Scientist: The target is a CopG family transcriptional regulator from Sphingomonadales.

Target sequence: MGQGYKTSQGQDAAGVGFPRQVSIDISEHFFRLTTESVRLRSNETHSYQTLATLVNARAASAAAMDHDSDVLRSHLDKIPTEGGIRIKLRVTASSAENLSEAQHILARQLGQGMSAGDMLSLLLFDYIVEQKAKAVVAKLREQGLDLPPAKPAGKIASDSQQTSPSVPMA

Starting binder: MKKLKKKLNEKIRIESVTETDEGDLLIKLIVEVNGKEYDVTFYEPEDEVFLLPPLLLKLKKILGAKELELPDEDELYKPLENLKWK

Here is the predicted structure of the unmutated complex.
């Protein structure tokens, strides 16, 4: 017996975590953010990505996203989470744990409850803003701007990590 | 001026937002560092205009800018207020 999304017994609303299997009905505007995020991630990695692979790549740093509370609230207000488009994804156990922690931290920061959909929306918002900022910074560097060192935002996996036995010349 | 400040305050502002025939927004930013202006242009989908203030705030942090001129949100958000995304 039990429910399809049965929560742990004895948990309050703050104990409602991010599930490993997500099935939610989202707005069209939110759906467009999911596709934009996947586009940006695919271009960043030069490999076809899914919403799940993006979420798994970002989950560990989600709690540390660096935005003012008013900015995060404004995002959730301007882009409704709930709507008529069903999405489904499966994340790793470690991602679900990390996102559950982030969800709790952000709910306290914002002073409001946060659904798994809201957590996902903020995760994608943070990623998109970061990617767009990187693009602007890259253009500034092309013009010769000597920028201060970026503060680390947490390390994510990169396909350029390995030491390559590359041919040095063409 | 009373003192020799670095007239070099890093500032960020949106100089223009222009709608293209395809419905994207052409955005021109001016970034001022050490008295020199840098001109950056890029396109955004119209439905992502809500991301411009957070983008500018993120850029302010990355660049270490002292000043940020945010766009007038009433001008920036007016078209999106008439659209309902379902």
């Amino acid at each position: 017996m039990g429910q399809g999304y049965k929560t742990s017994q004895g948990q309050d609303a703050a104990g409602v975590g991010f599930p490993r299997q997500v099935s939610i009905d989202i707005s069209e505007h939110f759906f467009r953010l999911t596709t934009e995020s996947v586009r940006l991630r695919s271009n960043e990695t030069h490999s076809y990505q899914t919403l799940a692979t993006l979420v798994n790549a970002r989950a560990a740093s989600a709690a540390a996203m660096d935005h003012d509370s008013d900015v995060l609230r404004s995002h959730l207000d301007k882009i409704p989470t709930e709507g008529g488009i069903r999405i489904k994804l499966r994340v790793t156990a470690s991602s679900a744990e990390n996102l559950s922690e982030a969800q709790h931290i952000l709910a306290r920061q914002l002073g409001q409850g946060m659904s798994a959909g809201d957590m996902l929306s903020l995760l994608l918002f943070d990623y998109i803003v970061e990617q767009k900022a990187k693009a602007v910074v890259a253009k500034l560097r092309e013009q010769g701007l000597d920028l201060p060192p970026a503060k680390p935002a947490g390390k994510i996996a990169s396909d350029s990590q390995q030491t390559s036995p590359s041919v040095p010349m063409a | 001026m009373k003192k020799l400040k670095k007239k070099l305050n890093e500032k960020i502002r949106i100089e223009s937002v222009t709608e293209t025939d395809e419905g994207d927004l052409l955005i021109k930013l001016i970034v001022e560092v050490n008295g020199k202006e840098y001109d950056v242009t890029f396109y955004e989908p119209e439905d992502e205009v809500f991301l411009l203030p957070p983008l500018l705030l993120k850029l302010k942090k990355i660049l270490g800018a002292k000043e940020l001129e945010l766009p007038d949100e009433d001008e920036l958000y007016k078209p999106l207020e008439n659209l309902k995304w379902k």

Every structure and binding outcome here comes from computation rather than experiment.

The first variant changes the binder by D47->E, E48->K, L59->Q and K86->R. On the target, D47 contacts H29 and R32, E48 lies against E36 and pairs with K132, L59 touches A133 and V136, and K86 shares a backbone hydrogen bond with E28. Is binding tightened or loosened?

Colleague: Greatly loosened, by the prediction. No reliable placement emerges, so there are no new contacts to interpret. Putting polar glutamine against a nonpolar patch may contribute. The starting design remains our reference.

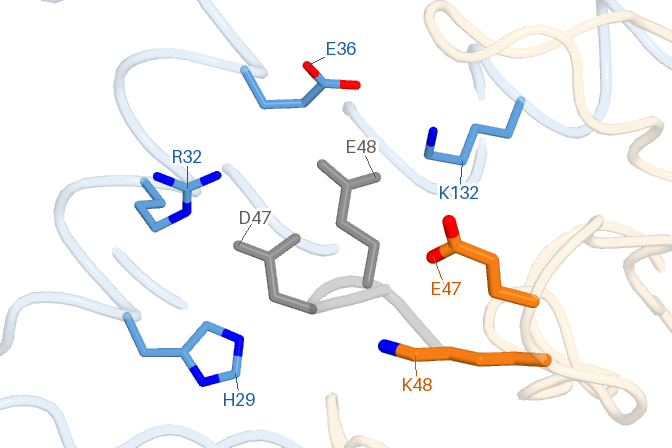
D47->E and E48->K, laid onto the earlier pose near target H29, R32, E36 and K132, with old side chains gray, new ones orange and target residues blue. Each close-up shows one of several predicted models, with close polar atoms joined by dashes; a bond that most other predictions lack is treated as absent in the text.

Scientist: Binder L29 grazes target V136, P54 rests against V71 and F125, and L55 meets K132 and A133. What do L29->N, P54->Y, L55->I and K86->Q do to binding?

Colleague: They are predicted to weaken it sharply. Y54 adds a hydrogen bond to target S74 and I55 adds V129, while Q86 loses E28. Those contacts hardly explain the drop. Asparagine at 29 may destabilize the binder's own strand.

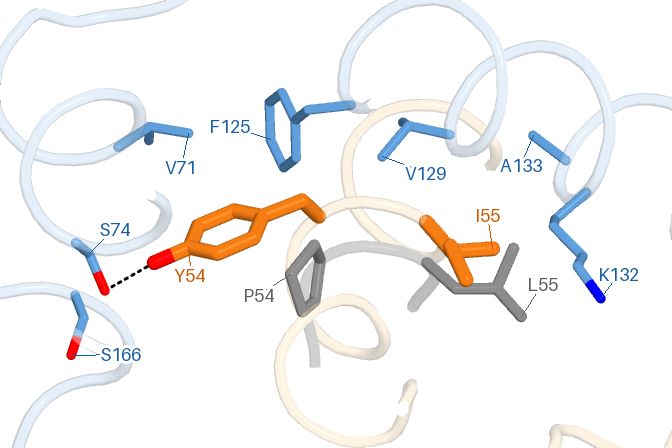
P54->Y and L55->I beside target V71, S74, F125, V129, K132 and A133.

Scientist: Binder E48, in a loop, forms a salt bridge with target K132 but sits close to the similarly charged E36. If we introduce E48->L, should we expect improvement?

Colleague: Yes, improvement is expected, and this becomes the reference. L48 lies against target R32 and E36, and the binder resettles, bringing F50 to target L33 and I79, and L51 to I128. Relieving repulsion while adding nonpolar surface probably outweighs the lost salt bridge.

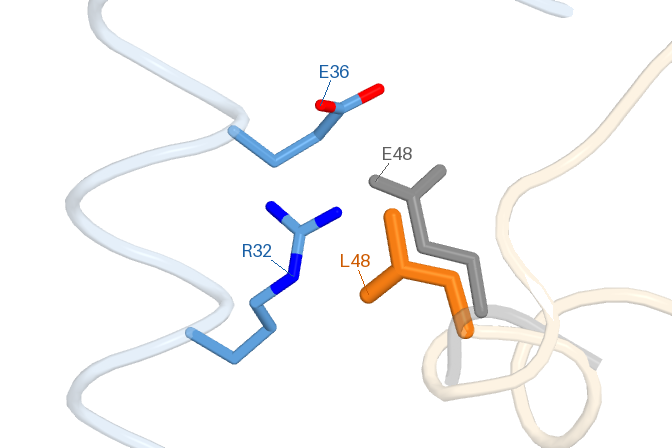
E48->L near target R32 and E36, with the old binder laid onto the new pose.

Scientist: Take M1->Q, D39->I, T41->A and L48->I. Binder M1 has no lasting contact, strand residues D39 and T41 hydrogen-bond through their backbones to target Q143 and K139, and L48 touches R32 and E36. Is this an improvement over the reference?

Colleague: No, it's a predicted step backward. Both backbone bonds survive, but I48 leaves its partners and only brushes target K132. The binder moves and loses salt bridges to target D68 and K78. Isoleucine branches nearer the backbone than leucine and may fit this loop poorly, though its effect isn't isolated.

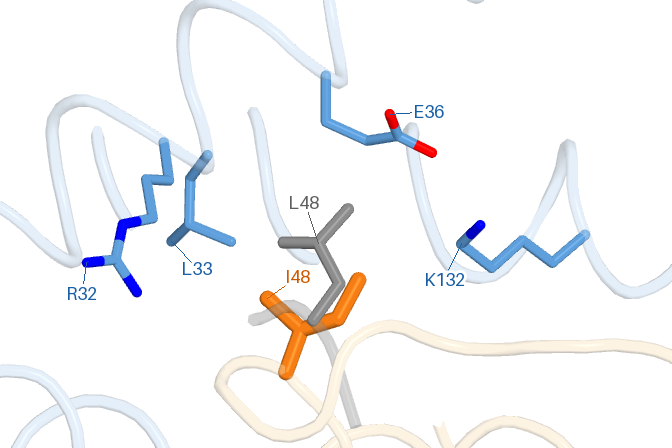
L48->I among target R32, L33, E36 and K132.

Scientist: Binder V31, on a strand, touches target L140, while helical L63 touches L140 and L147. With V31->R and L63->S, is binding tighter or looser?

Colleague: Much looser, as modelled. R31 reaches target L140 and L145 and pairs with D146, but S63 scarcely meets V137, and binder V33 loses target L145. A new salt bridge apparently cannot compensate for making a hydrophobic cluster polar.

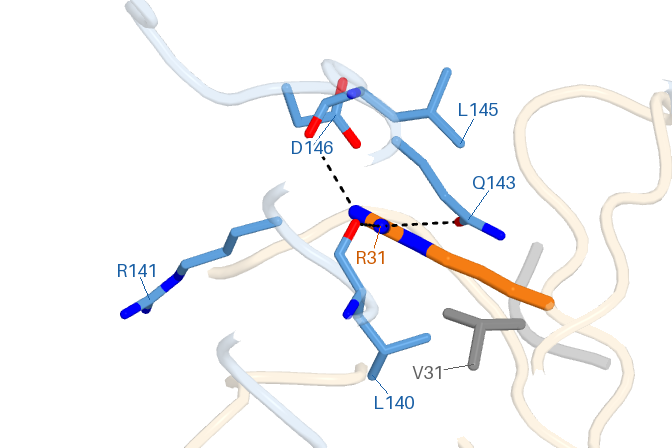
V31->R near target L140, L145 and D146, with the old binder laid onto the new pose.

Scientist: In the binder's second helix, P54 sits against target V71 and F125, and L55 against K132 and A133. What do P54->R and L55->F do?

Colleague: They greatly weaken predicted binding. Both keep those partners and F55 adds target V136, but the binder is displaced, with F50 losing target L33 and L51 losing I128. The larger side chains may keep the helix from seating, and arginine brings charge to a nonpolar patch.

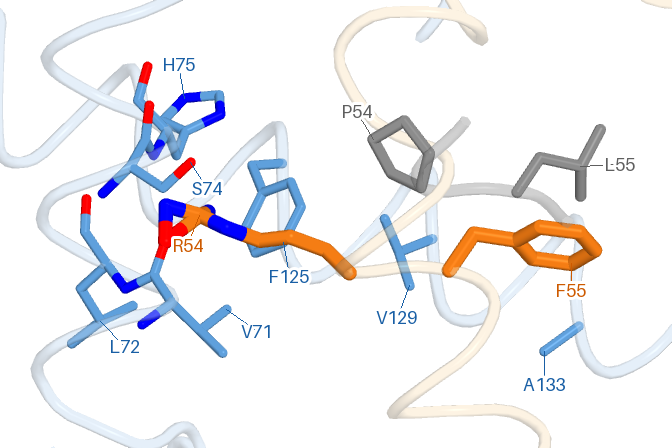
P54->R and L55->F facing target V71, H75, F125, V129 and A133.

Scientist: Suppose we introduce D39->I, L55->I, L59->I and I62->L. The binder's D39 backbone bonds to target Q143. Along the helix, L55 touches target K132 and A133, L59 touches A133 and V136, and I62 touches V137. Should the binder improve?

Colleague: Yes, better binding is expected, and all four enter the reference. I39 and I59 keep their partners, I55 trades target A133 for V129, and L62 spans A133, K134 and V137. As the binder adjusts, its Y43 backbone gains a bond to target K132. Reshaping these side chains while keeping them hydrophobic may improve the fit, but no single replacement can take the credit.

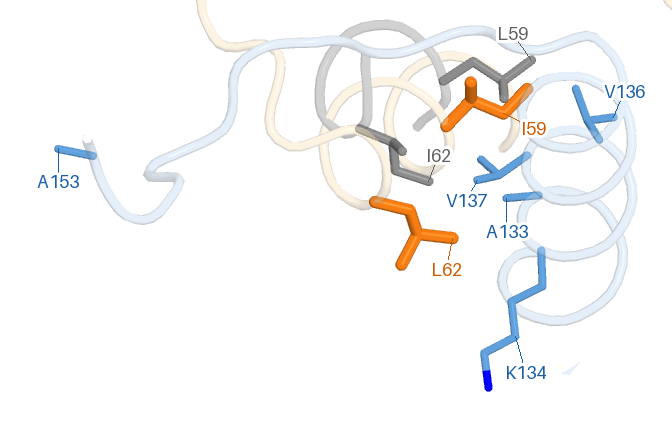
I62->L and L59->I against target A133, K134, V136 and V137.

Scientist: Binder K6 has no stable contact, and E10 skims target L147. V40 touches target V136, K139 and L140, and D47 pairs with R32. Does a variant with K6->Q, E10->V, V40->D and D47->F beat the reference?

Colleague: No, it is predicted to fall behind. D40 forms a salt bridge with target K139 but abandons V136 and L140. F47 touches target R32 and L33 without the old charge pairing. Losing the strand's hydrophobic contact at 40 is a plausible cause.

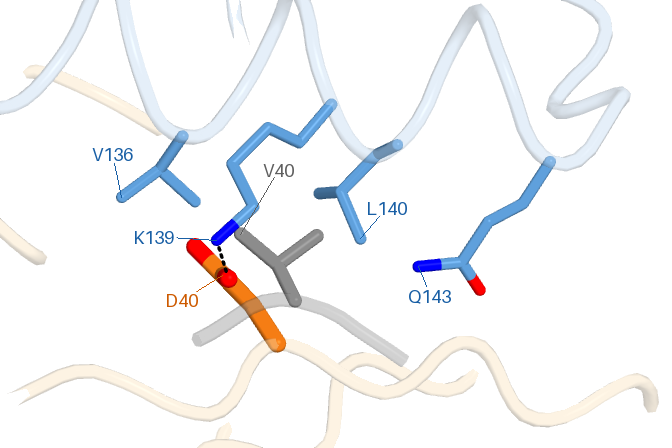
V40->D beside target V136, K139, L140 and Q143.

Scientist: Binder P54 now touches target V71, F125 and V129, and loop residue A65 just reaches L147. Do P54->Y and A65->L tighten or loosen binding?

Colleague: Seemingly neither, by the prediction, so the reference stands. Y54 keeps those partners and hydrogen-bonds to target S74, and L65 settles against L147. Losses elsewhere, including the binder's Y43 backbone bond, may cancel the gains.

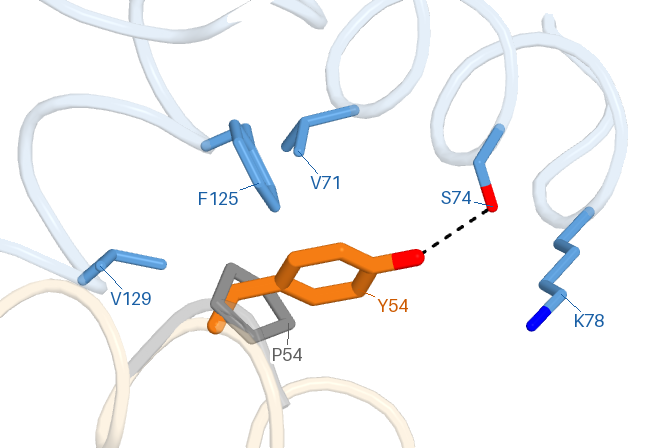
P54->Y among target V71, S74, K78, F125 and V129.

Scientist: The binder's terminal K86 has no persistent target contact in this reference. What does K86->Q alone do?

Colleague: Nothing notable; predicted binding holds steady. Glutamine finds no lasting partner either, which probably explains the indifference. K86 stays.

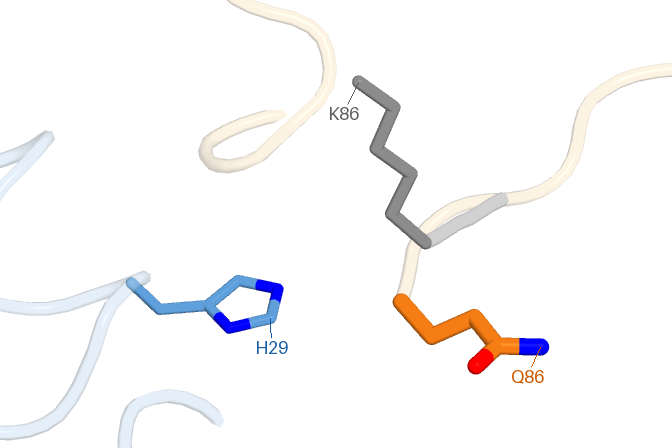
K86->Q shown with target H29.

Scientist: Binder E44, on a strand, forms a salt bridge with target K132, and loop residue D47 forms one with R32. Should we expect a gain from E44->L and D47->A?

Colleague: Yes, a gain is predicted, and both join the reference. L44 only grazes target K132, A47 nestles against H29 and R32, and binder L51 gains target L33 and V129. Exposed salt bridges often contribute little because their charges already interact well with water, so closer packing may be worth more here.

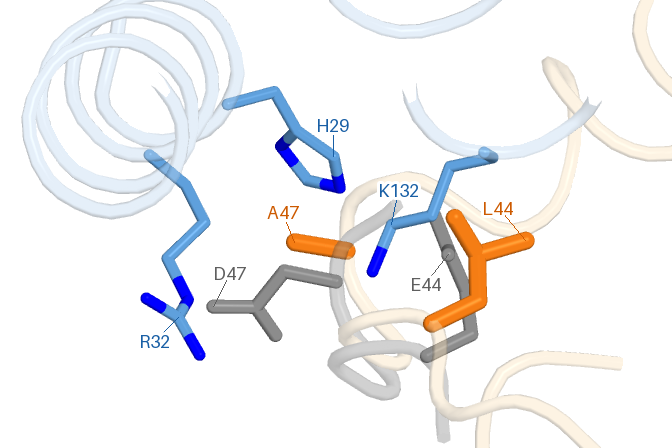
D47->A and E44->L near target H29, R32 and K132.

Scientist: Consider Y43->E, A47->S, L48->F and L51->I. The binder's Y43 backbone bonds to target K132. A47 touches target H29 and R32; L48 touches R32, L33 and E36; and L51 touches L33, F125, I128 and V129. Is this variant an improvement?

Colleague: No, it is computed to be on par and isn't kept. E43 retains the backbone bond and F48 adds target I128, while S47 keeps only H29 and I51 only F125. The larger ring may offset the lost packing.

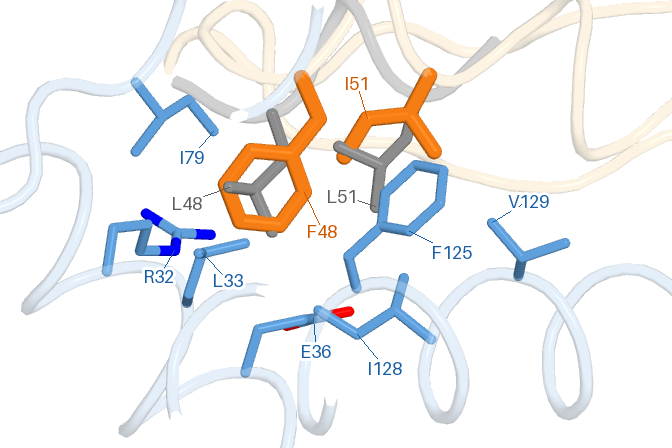
L48->F and L51->I among target R32, L33, E36, F125, I128 and V129.

Scientist: Binder L63, at the helix's end, now contacts target V137, L145 and L147. With L63->F, is binding tightened or loosened?

Colleague: Loosened, according to the model. F63 keeps target L145 and L147 but exchanges V137 for L140. Both side chains are hydrophobic, so shape probably matters, with the rigid ring fitting less comfortably than leucine.

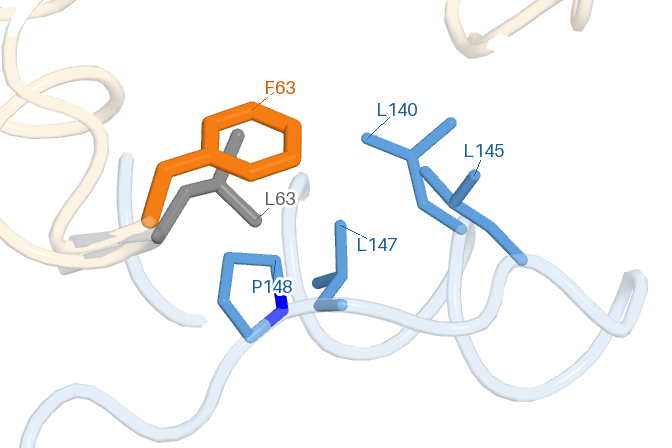
L63->F near target L140, L145, L147 and P148, with the old binder laid onto the new pose.

Scientist: Binder Y43 holds target K132 through its strand backbone. What does Y43->R do to binding?

Colleague: Predicted binding stays about level, and Y43 remains. R43 makes the same bond, although binder K58 loses target E130. A backbone contact needn't depend on the side chain, which would also explain why glutamate is tolerated here.

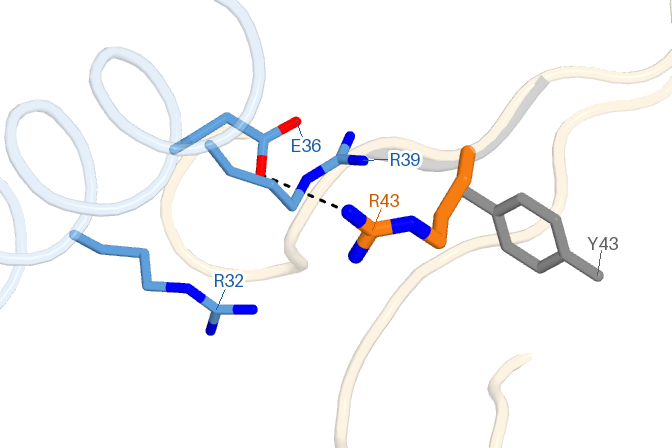
Y43->R beside target R32, E36 and R39.

Scientist: The binder's I39 backbone bonds to target Q143, and L51 touches L33, F125, I128 and V129. L57 brushes target V71, and G64 skims P148, P149 and A150. If we introduce I39->V, L51->A, L57->H and G64->E, should binding improve?

Colleague: No, expect no meaningful change, so the reference holds. V39 keeps the bond, A51 retains only target F125, H57 has no stable partner, and E64 remains peripheral. The contacts don't explain why shrinking L51 seems to cost so little.

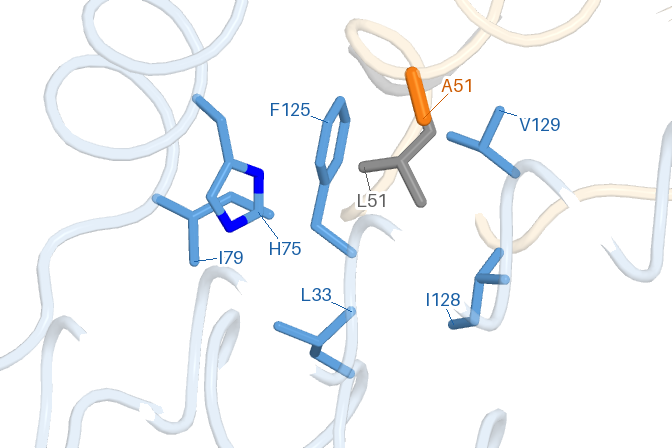
L51->A facing target L33, F125, I128 and V129.

Scientist: Which design comes out best overall?

Colleague: The one carrying D39->I, E44->L, D47->A, E48->L, L55->I, L59->I and I62->L. It is predicted to bind far better than the start, with a confidently modelled interface.

Final binder: MKKLKKKLNEKIRIESVTETDEGDLLIKLIVEVNGKEYIVTFYLPEALVFLLPPILLKIKKLLGAKELELPDEDELYKPLENLKWK

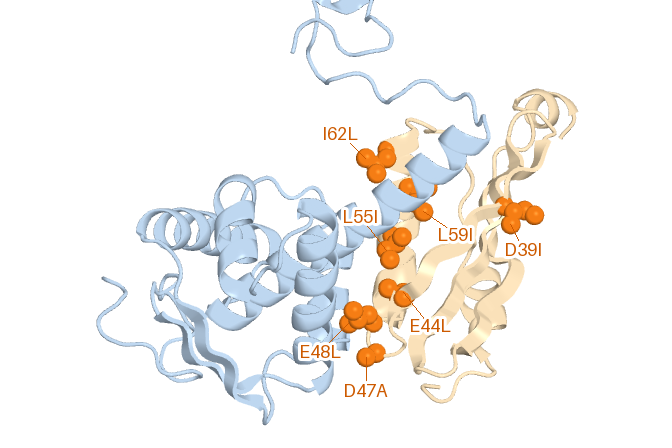
The whole final complex, with the target pale blue, the binder pale orange and side chains that differ from the start as orange spheres.

Scientist: What does this target want from a binder?

Colleague: The predictions favor a hydrophobic helix face, with binder I55, I59, L62 and L63 following the target from V129 to V137 and on to L145 and L147. Beside it, nonpolar V31 and V40 cover target L140. Binder positions 39, 41 and 43 hydrogen-bond through the backbone, and those bonds survive side-chain changes. Near target R32 and E36, the predictions favor leucine at 48 and, as a pair, uncharged L44 and small A47. Binder position 54 accommodates proline or tyrosine, and 51 tolerates a smaller side chain, at least alongside other replacements.

They disfavor phenylalanine at 63, and combinations that put polar or charged residues at 29, 31, 40, 59 or 63, isoleucine at 48, or arginine at 54 with phenylalanine at 55. Most of those warnings come from grouped replacements, so individual blame is uncertain. Overall, the predictions favor well-fitted nonpolar contact over extra salt bridges.